The starting design is a 72-residue minibinder that lies against 4-hydroxybenzoyl-CoA thioesterase from Verrucomicrobiota, touching it with a strand, a helix and an N-terminal loop. All structures and binding effects described here are computed, and only experiments could confirm them.

Target: MSDGRYSFEYQRRVEFHETDLAGIVHFSNFYRYMETAEHEFMRSLGHAIHQQKDEAEIGWPRVSAHCDFRKPAHNGDILTIRVSIEEIRTRSVRYGFSFYLDSTEPPIASGGVAVVCVKFENGGITAIPIPAQIRADLEAAQASAKLVIDK

Starting design: DDDDVLFRVRIDVRGDGEEIVVTAEALPPHALSFDELEAAFRAVAAEFAGHDFSADIERDGDNGFVLRLTRN

This is the structural model for those sequences.
Amino acid sequence: MSDGRYSFEYQRRVEFHETDLAGIVHFSNFYRYMETAEHEFMRSLGHAIHQQKDEAEIGWPRVSAHCDFRKPAHNGDILTIRVSIEEIRTRSVRYGFSFYLDSTEPPIASGGVAVVCVKFENGGITAIPIPAQIRADLEAAQASAKLVIDK
Amino acid sequence: DDDDVLFRVRIDVRGDGEEIVVTAEALPPHALSFDELEAAFRAVAAEFAGHDFSADIERDGDNGFVLRLTRN
Repeated sequence: MSDGRYSFEYQRRVEFHETDLAGIVHFSNFYRYMETAEHEFMRSLGHAIHQQKDEAEIGWPRVSAHCDFRKPAHNGDILTIRVSIEEIRTRSVRYGFSFYLDSTEPPIASGGVAVVCVKFENGGITAIPIPAQIRADLEAAQASAKLVIDK
Repeated sequence: DDDDVLFRVRIDVRGDGEEIVVTAEALPPHALSFDELEAAFRAVAAEFAGHDFSADIERDGDNGFVLRLTRN
């Protein structure tokens, strides 16, 4: 249910090791691209994401991801990745992602990721409400999202 | 727009990380060959499969696969 809005834009070059012998990006790398874009977005808000539990009190494990693939990307292509905030719940966030080779054309792939805010303690993981400052920053980014007006 | 989608991949994490389910489906009329879809799906499996996961892959209908990664 994306309405064409996005909160963050991130660009990266497709590297050789991300492609097969035909030079086409393996689809599994799009999930890595979504992860990196999420991290860059959070960093732009002043928040780091740590995946090793003993380095951070709070984490954001992904509990689902999906991606629809429309056109291939090739070695050396520059991908523009737009991040949207689809929903902010008490303990979770849904991000949307759209991938462009040319942002004046339809995306070559689009997908989403659901993450849960957790606290690491006593060797376990507990879902917690999103901390107030992080929630406020996410809400502000969502409210200031840019609209893509196309068809 | 689903009518221009070649294939779709979904990943779900279950049981607090004890199981990861990957479903892939080639969508008519825009289908990759079965071999290409399987190769792409197994690349995802290789990303997750290691000493800590057992992997099981099955066909799901005519055009799809389900990969289940279960923590050892």

The binder's first strand pairs with a target strand, with backbone hydrogen bonds from binder L6, F7, V9, I11 and V13 to target F69, C67, A65 and V63. Binder F7 and V9 rest against the target's aromatic F27 and F69, while binder R8 forms a salt bridge with target D68. On the binder's first helix, A40 meets target F27 and E47 pairs with target R32.

Each round substitutes binder residues in the incumbent, the best design so far, and is judged against it.

## Round 1: V5Q, F7M, I11N

Binder V5 lies against target D68 and R70, F7 against target F27 and F69, and I11 against target Y31. Replacing all three is predicted to be severely damaging, and the variant has no reliable pose. Lost hydrophobic packing is a plausible cause, though no single substitution can be blamed.

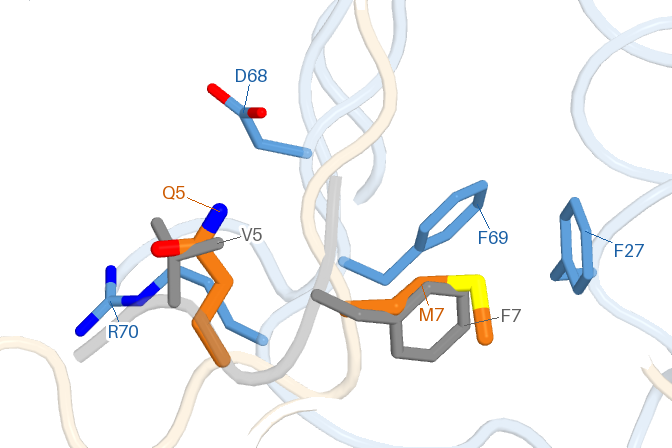
F7M and V5Q near target F27, D68, F69 and R70, with old side chains gray, new ones orange and target residues blue. Dashes in these pictures mark polar contacts in a single prediction; some don't hold up in repeat predictions, and the text doesn't count them.

## Round 2: D2E, V5A, R8M

All three original residues neighbour target D68: D2 brings a like charge close, V5 leans on it and on target R70, and R8 forms the salt bridge. The variant is a poorer predicted binder, with an uncertain placement. Methionine cannot pair with a carboxylate and E2 remains negative, so the charge balance probably worsens.

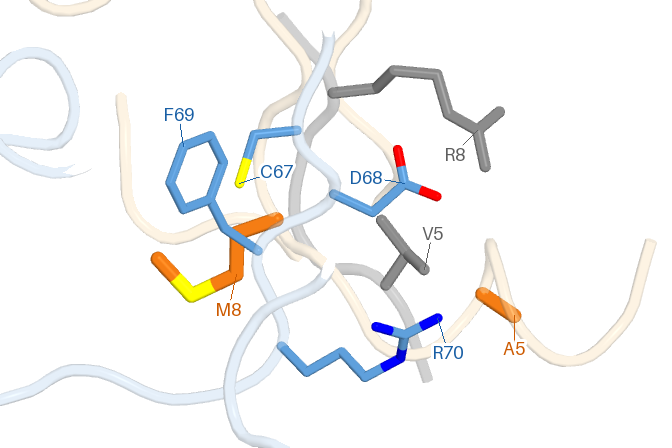
R8M and V5A, overlaid on the earlier pose, near target C67, D68, F69 and R70.

## Round 3: D4S, V5T, F7A

Binder D4 forms a salt bridge with target R70, next to V5, while F7 sits against target F27 and F69. By the model, the variant is far less likely to bind, and no dependable pose emerges. Removing the phenyl ring may be costly, but the loop changes cloud that reading.

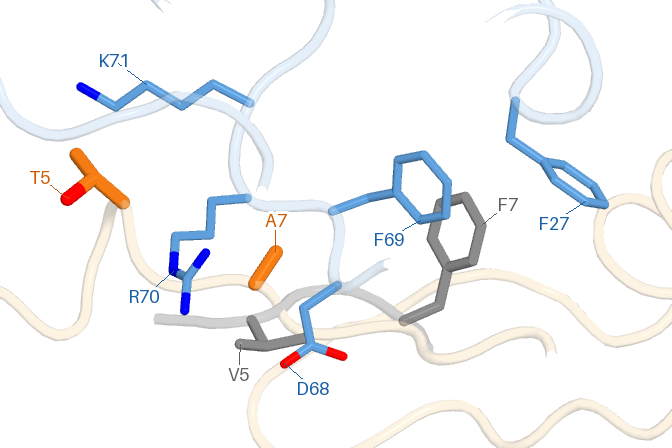
F7A and V5T, overlaid on the earlier pose, near target F27, D68, F69, R70 and K71.

## Round 4: I11L

Binder I11 touches target Y31 and hydrogen-bonds through its backbone to target A65. Leucine is predicted to be tolerated, without displacing the incumbent. L11 keeps the backbone bond but loses the tyrosine contact, suggesting that strand pairing matters more here than exact side-chain shape.

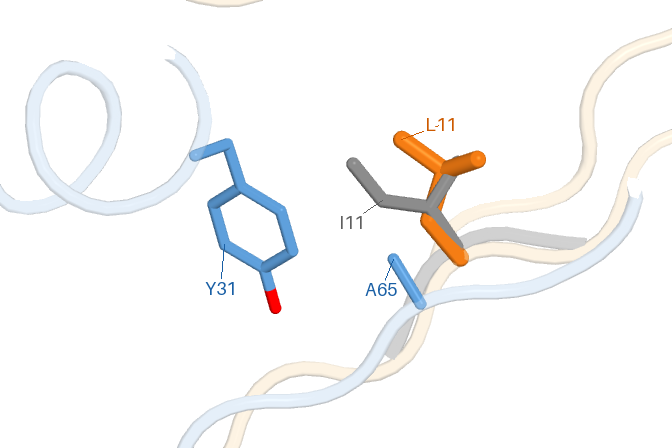
I11L beside target Y31 and A65.

## Round 5: D4N, F7Y, F41R

These substitutions replace the partner of target R70, the ring against target F27 and F69, and a helix residue that only grazes target F27. The modelled interaction is essentially unchanged, and the incumbent stays. N4 loses the salt bridge, and R41 finds no lasting partner. Y7 no longer packs against target F27 but keeps its packing and backbone bond with target F69, so a similar aromatic ring apparently suffices.

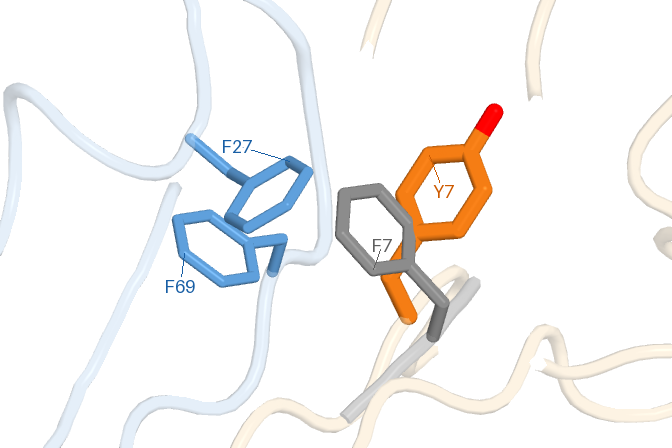
F7Y beside target F27 and F69.

## Round 6: V44I

Binder V44, on the helix, only brushes target S28. With isoleucine the modelled interaction gets stronger, and this variant becomes the incumbent. I44 packs against target S28 and R32, while binder P28 gains contact with target F27 and binder F41 with target S28. The extra carbon probably fills a gap and seats the helix more closely.

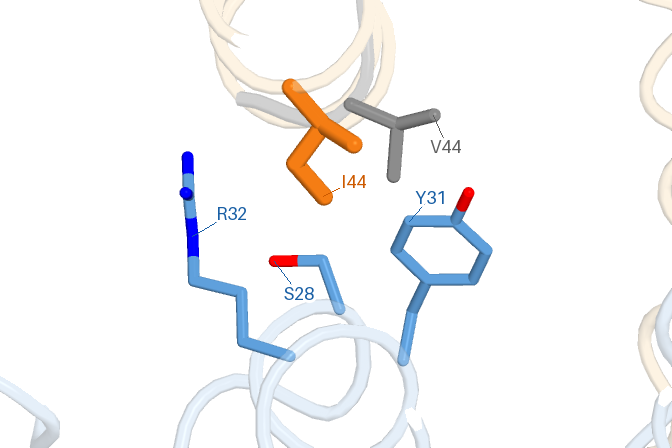
V44I near target S28, Y31 and R32, with the old binder overlaid on the new pose.

## Round 7: I11V, E47I

Binder I11 contacts target Y31 and A65, and E47 forms a salt bridge with target R32. The pair is predicted to be tolerated, and neither substitution is kept. V11 preserves both contacts. I47 lies against target Y31, R32 and E35, and its backbone hydrogen-bonds to target R62. This packing may offset the lost salt bridge, although contacts also come and go elsewhere.

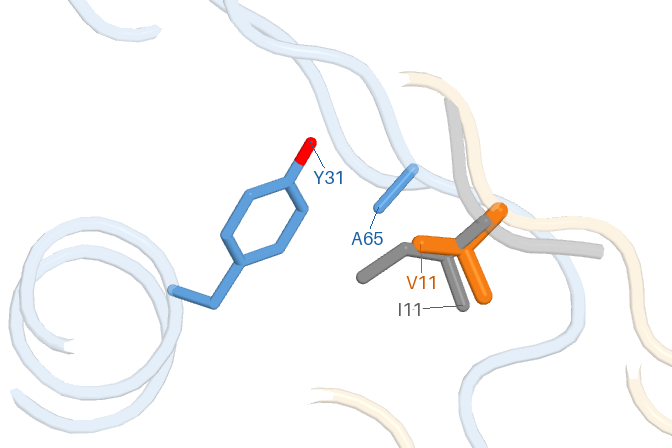
I11V beside target Y31 and A65.

## Round 8: F7Q, R8K, L37K

Binder F7 and L37 both rest on target F27, with F7 also reaching target F69, and R8 pairs with target D68. The result is a much poorer predicted binder that cannot be placed with confidence. Glutamine and lysine probably suit the aromatic patch badly, but their effects cannot be separated from that of R8K.

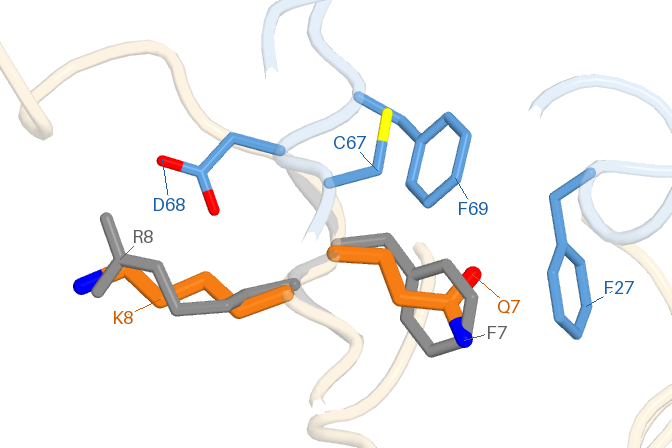
F7Q and R8K near target F27, C67, D68 and F69.

## Round 9: R8Y

Here only binder R8, the salt-bridge partner of target D68, changes. Tyrosine is predicted to be damaging, and the pose becomes uncertain. The likely reason is that a neutral ring cannot replace the charge pairing of arginine.

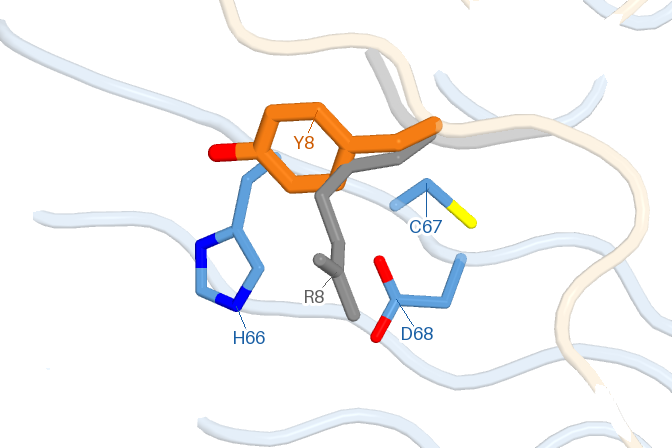
R8Y near target H66, C67 and D68.

## Round 10: L6K, I11V, A40N

Binder L6 bonds to the backbone of target F69 and leans on target R70, I11 meets target Y31 and A65, and A40 now just skims target S28. The combination is predicted to be advantageous, and all three enter the incumbent.

K6 and V11 reproduce their predecessors' contacts. N40 nestles against target H26, F27 and S28, hydrogen-bonding to the backbone of the last two and to the serine side chain. An amide can both donate and accept hydrogen bonds, making N40 the likeliest source of the gain, although it is not tested alone.

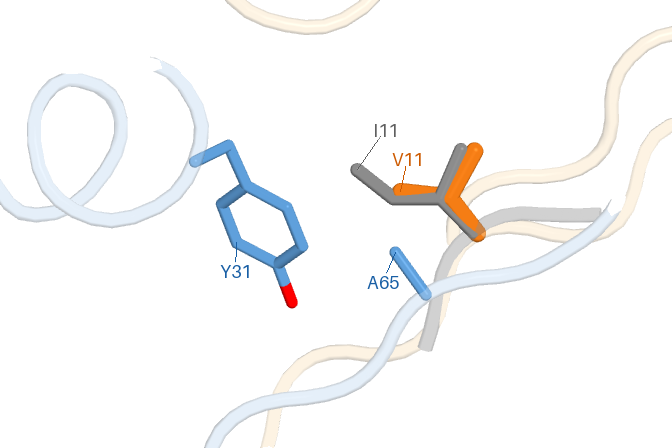
I11V with target Y31 and A65.

## Round 11: D2H, N40V

Binder D2 has no persistent contact in the incumbent, whereas N40 hydrogen-bonds to target F27 and S28. The modelled interaction gets much weaker, leaving no trustworthy pose. Valine's side chain cannot form hydrogen bonds, which probably explains the loss, though D2H may contribute.

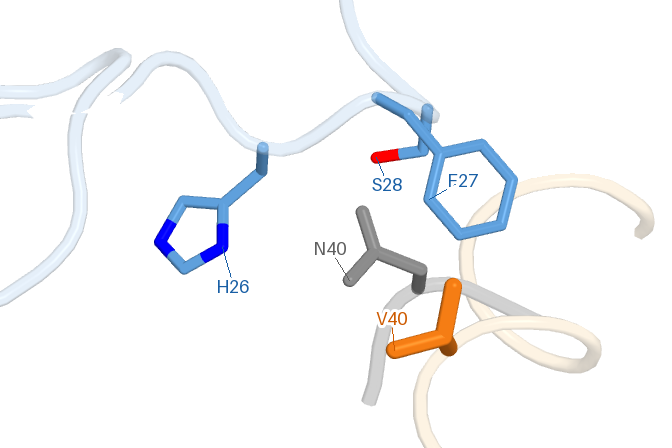
N40V near target H26, F27 and S28.

## Round 12: R8K

This substitution keeps the positive charge with which binder R8 engages target D68. Lysine is predicted to be highly damaging. K8 makes only glancing contact with target C67 and D68, and the salt bridge disappears. Charge alone therefore seems insufficient, and arginine's reach and forked guanidinium group probably matter. R8K could also account for much of the decline in round 8.

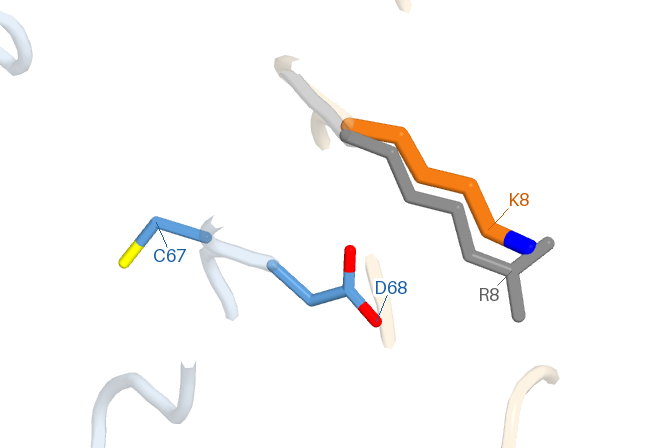
R8K beside target C67 and D68.

## Round 13: V9Y, N40Q, F48W

Each substitution enlarges a contact residue. Binder V9 sits among target F27, Y31 and F69, N40 bonds to target F27 and S28, and F48 covers target Y31, R62 and A65. The variant is much less likely to bind, by the model.

Y9 keeps its backbone bond to target C67 but loses target F27 and Y31. Q40 bonds to target F27 but no longer to S28, and W48 shifts from target A65 toward V63 and S64. Binder V11 and I44 also lose target Y31, suggesting that the combined bulk disrupts a close fit.

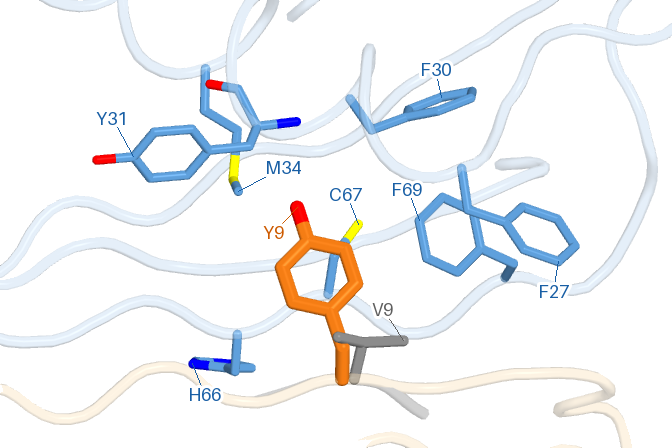
V9Y among target F27, F30, Y31, M34, H66, C67 and F69.

## Round 14: V9A, V13A

Binder V9 occupies the target's aromatic patch, and V13 packs and pairs with target V63. Shrinking both gives a far poorer predicted binder with no well-defined pose. Alanine offers less hydrophobic surface and favors strands less than valine does, so both packing and pairing may suffer.

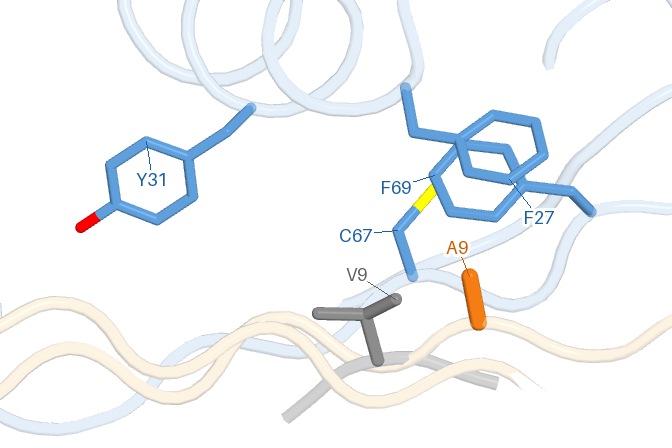
V9A near target F27, Y31, C67 and F69.

## Round 15: D4N

Binder D4 lies against target R70 in a salt bridge. Neutralizing it is predicted to be tolerated, and the incumbent stands. N4 only lightly touches target F69 and R70. As in round 5, this bridge appears dispensable, perhaps because it lies on an exposed loop.

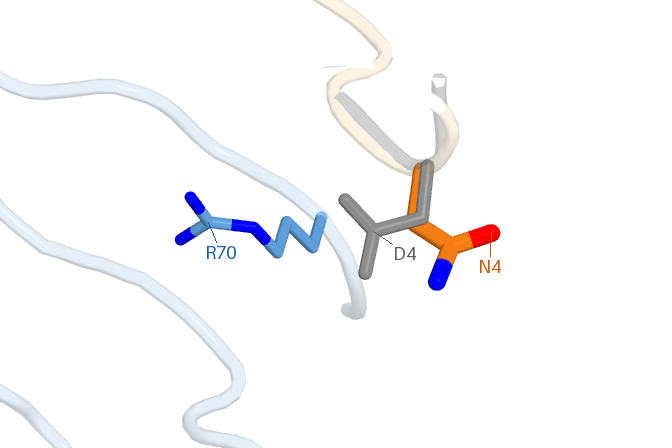
D4N beside target R70.

## Round 16: A43N, E47I

Binder A43 scarcely reaches target S28. E47 touches target Y31 and forms salt bridges with target R32 and R62, but also lies near the like charge of target E35. The variant is a better predicted binder and becomes the incumbent.

N43 adds a hydrogen bond to target S28. I47 gives up the bridges and escapes the repulsion, while packing against target R32 and bonding through its backbone to target R62. Since E47I brought no gain alongside I11V in round 7, N43 may be the main contributor, but neither is isolated.

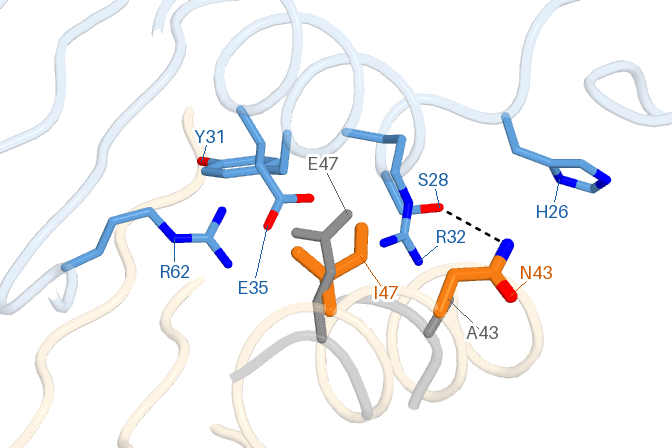
E47I and A43N near target H26, S28, Y31, R32, E35 and R62.

## What this target wants

The best design overall comes from round 16 and carries L6K, I11V, A40N, A43N, V44I and E47I. It has a confidently modelled interface and is a far better predicted binder than the start.

Final design: DDDDVKFRVRVDVRGDGEEIVVTAEALPPHALSFDELEANFRNIAAIFAGHDFSADIERDGDNGFVLRLTRN

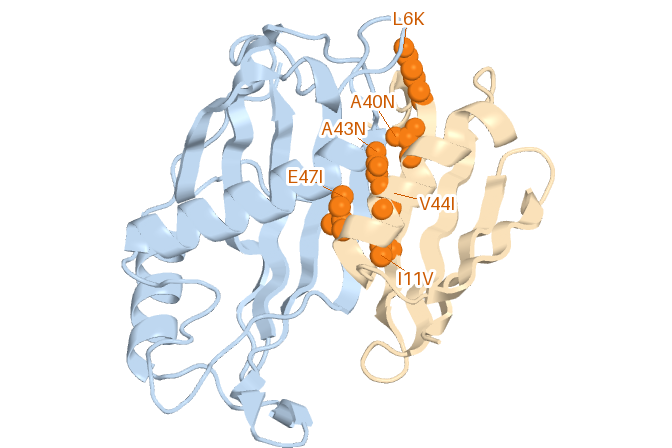
The final complex, with the target pale blue, the binder pale orange and side chains that differ from the start as orange spheres.

The predictions favor a binder strand paired with target V63 to F69, carrying an aromatic ring at position 7, arginine at 8 for target D68, and valine at 9 and 13. Position 11 accepts isoleucine, leucine or valine, and position 4 need not be charged.

On the binder's helix, they favor isoleucine at 44 and, on evidence from combined substitutions, asparagines at 40 and 43 to hydrogen-bond around target S28. Isoleucine suits position 47, beside target R32, while L37 and F48 cover target F27 and Y31.

The clearest thing to avoid is replacing binder R8, even with lysine. Less directly, the predictions argue against losing the ring at 7, shrinking the strand valines, exchanging N40 for valine, or enlarging positions 9, 40 and 48 together.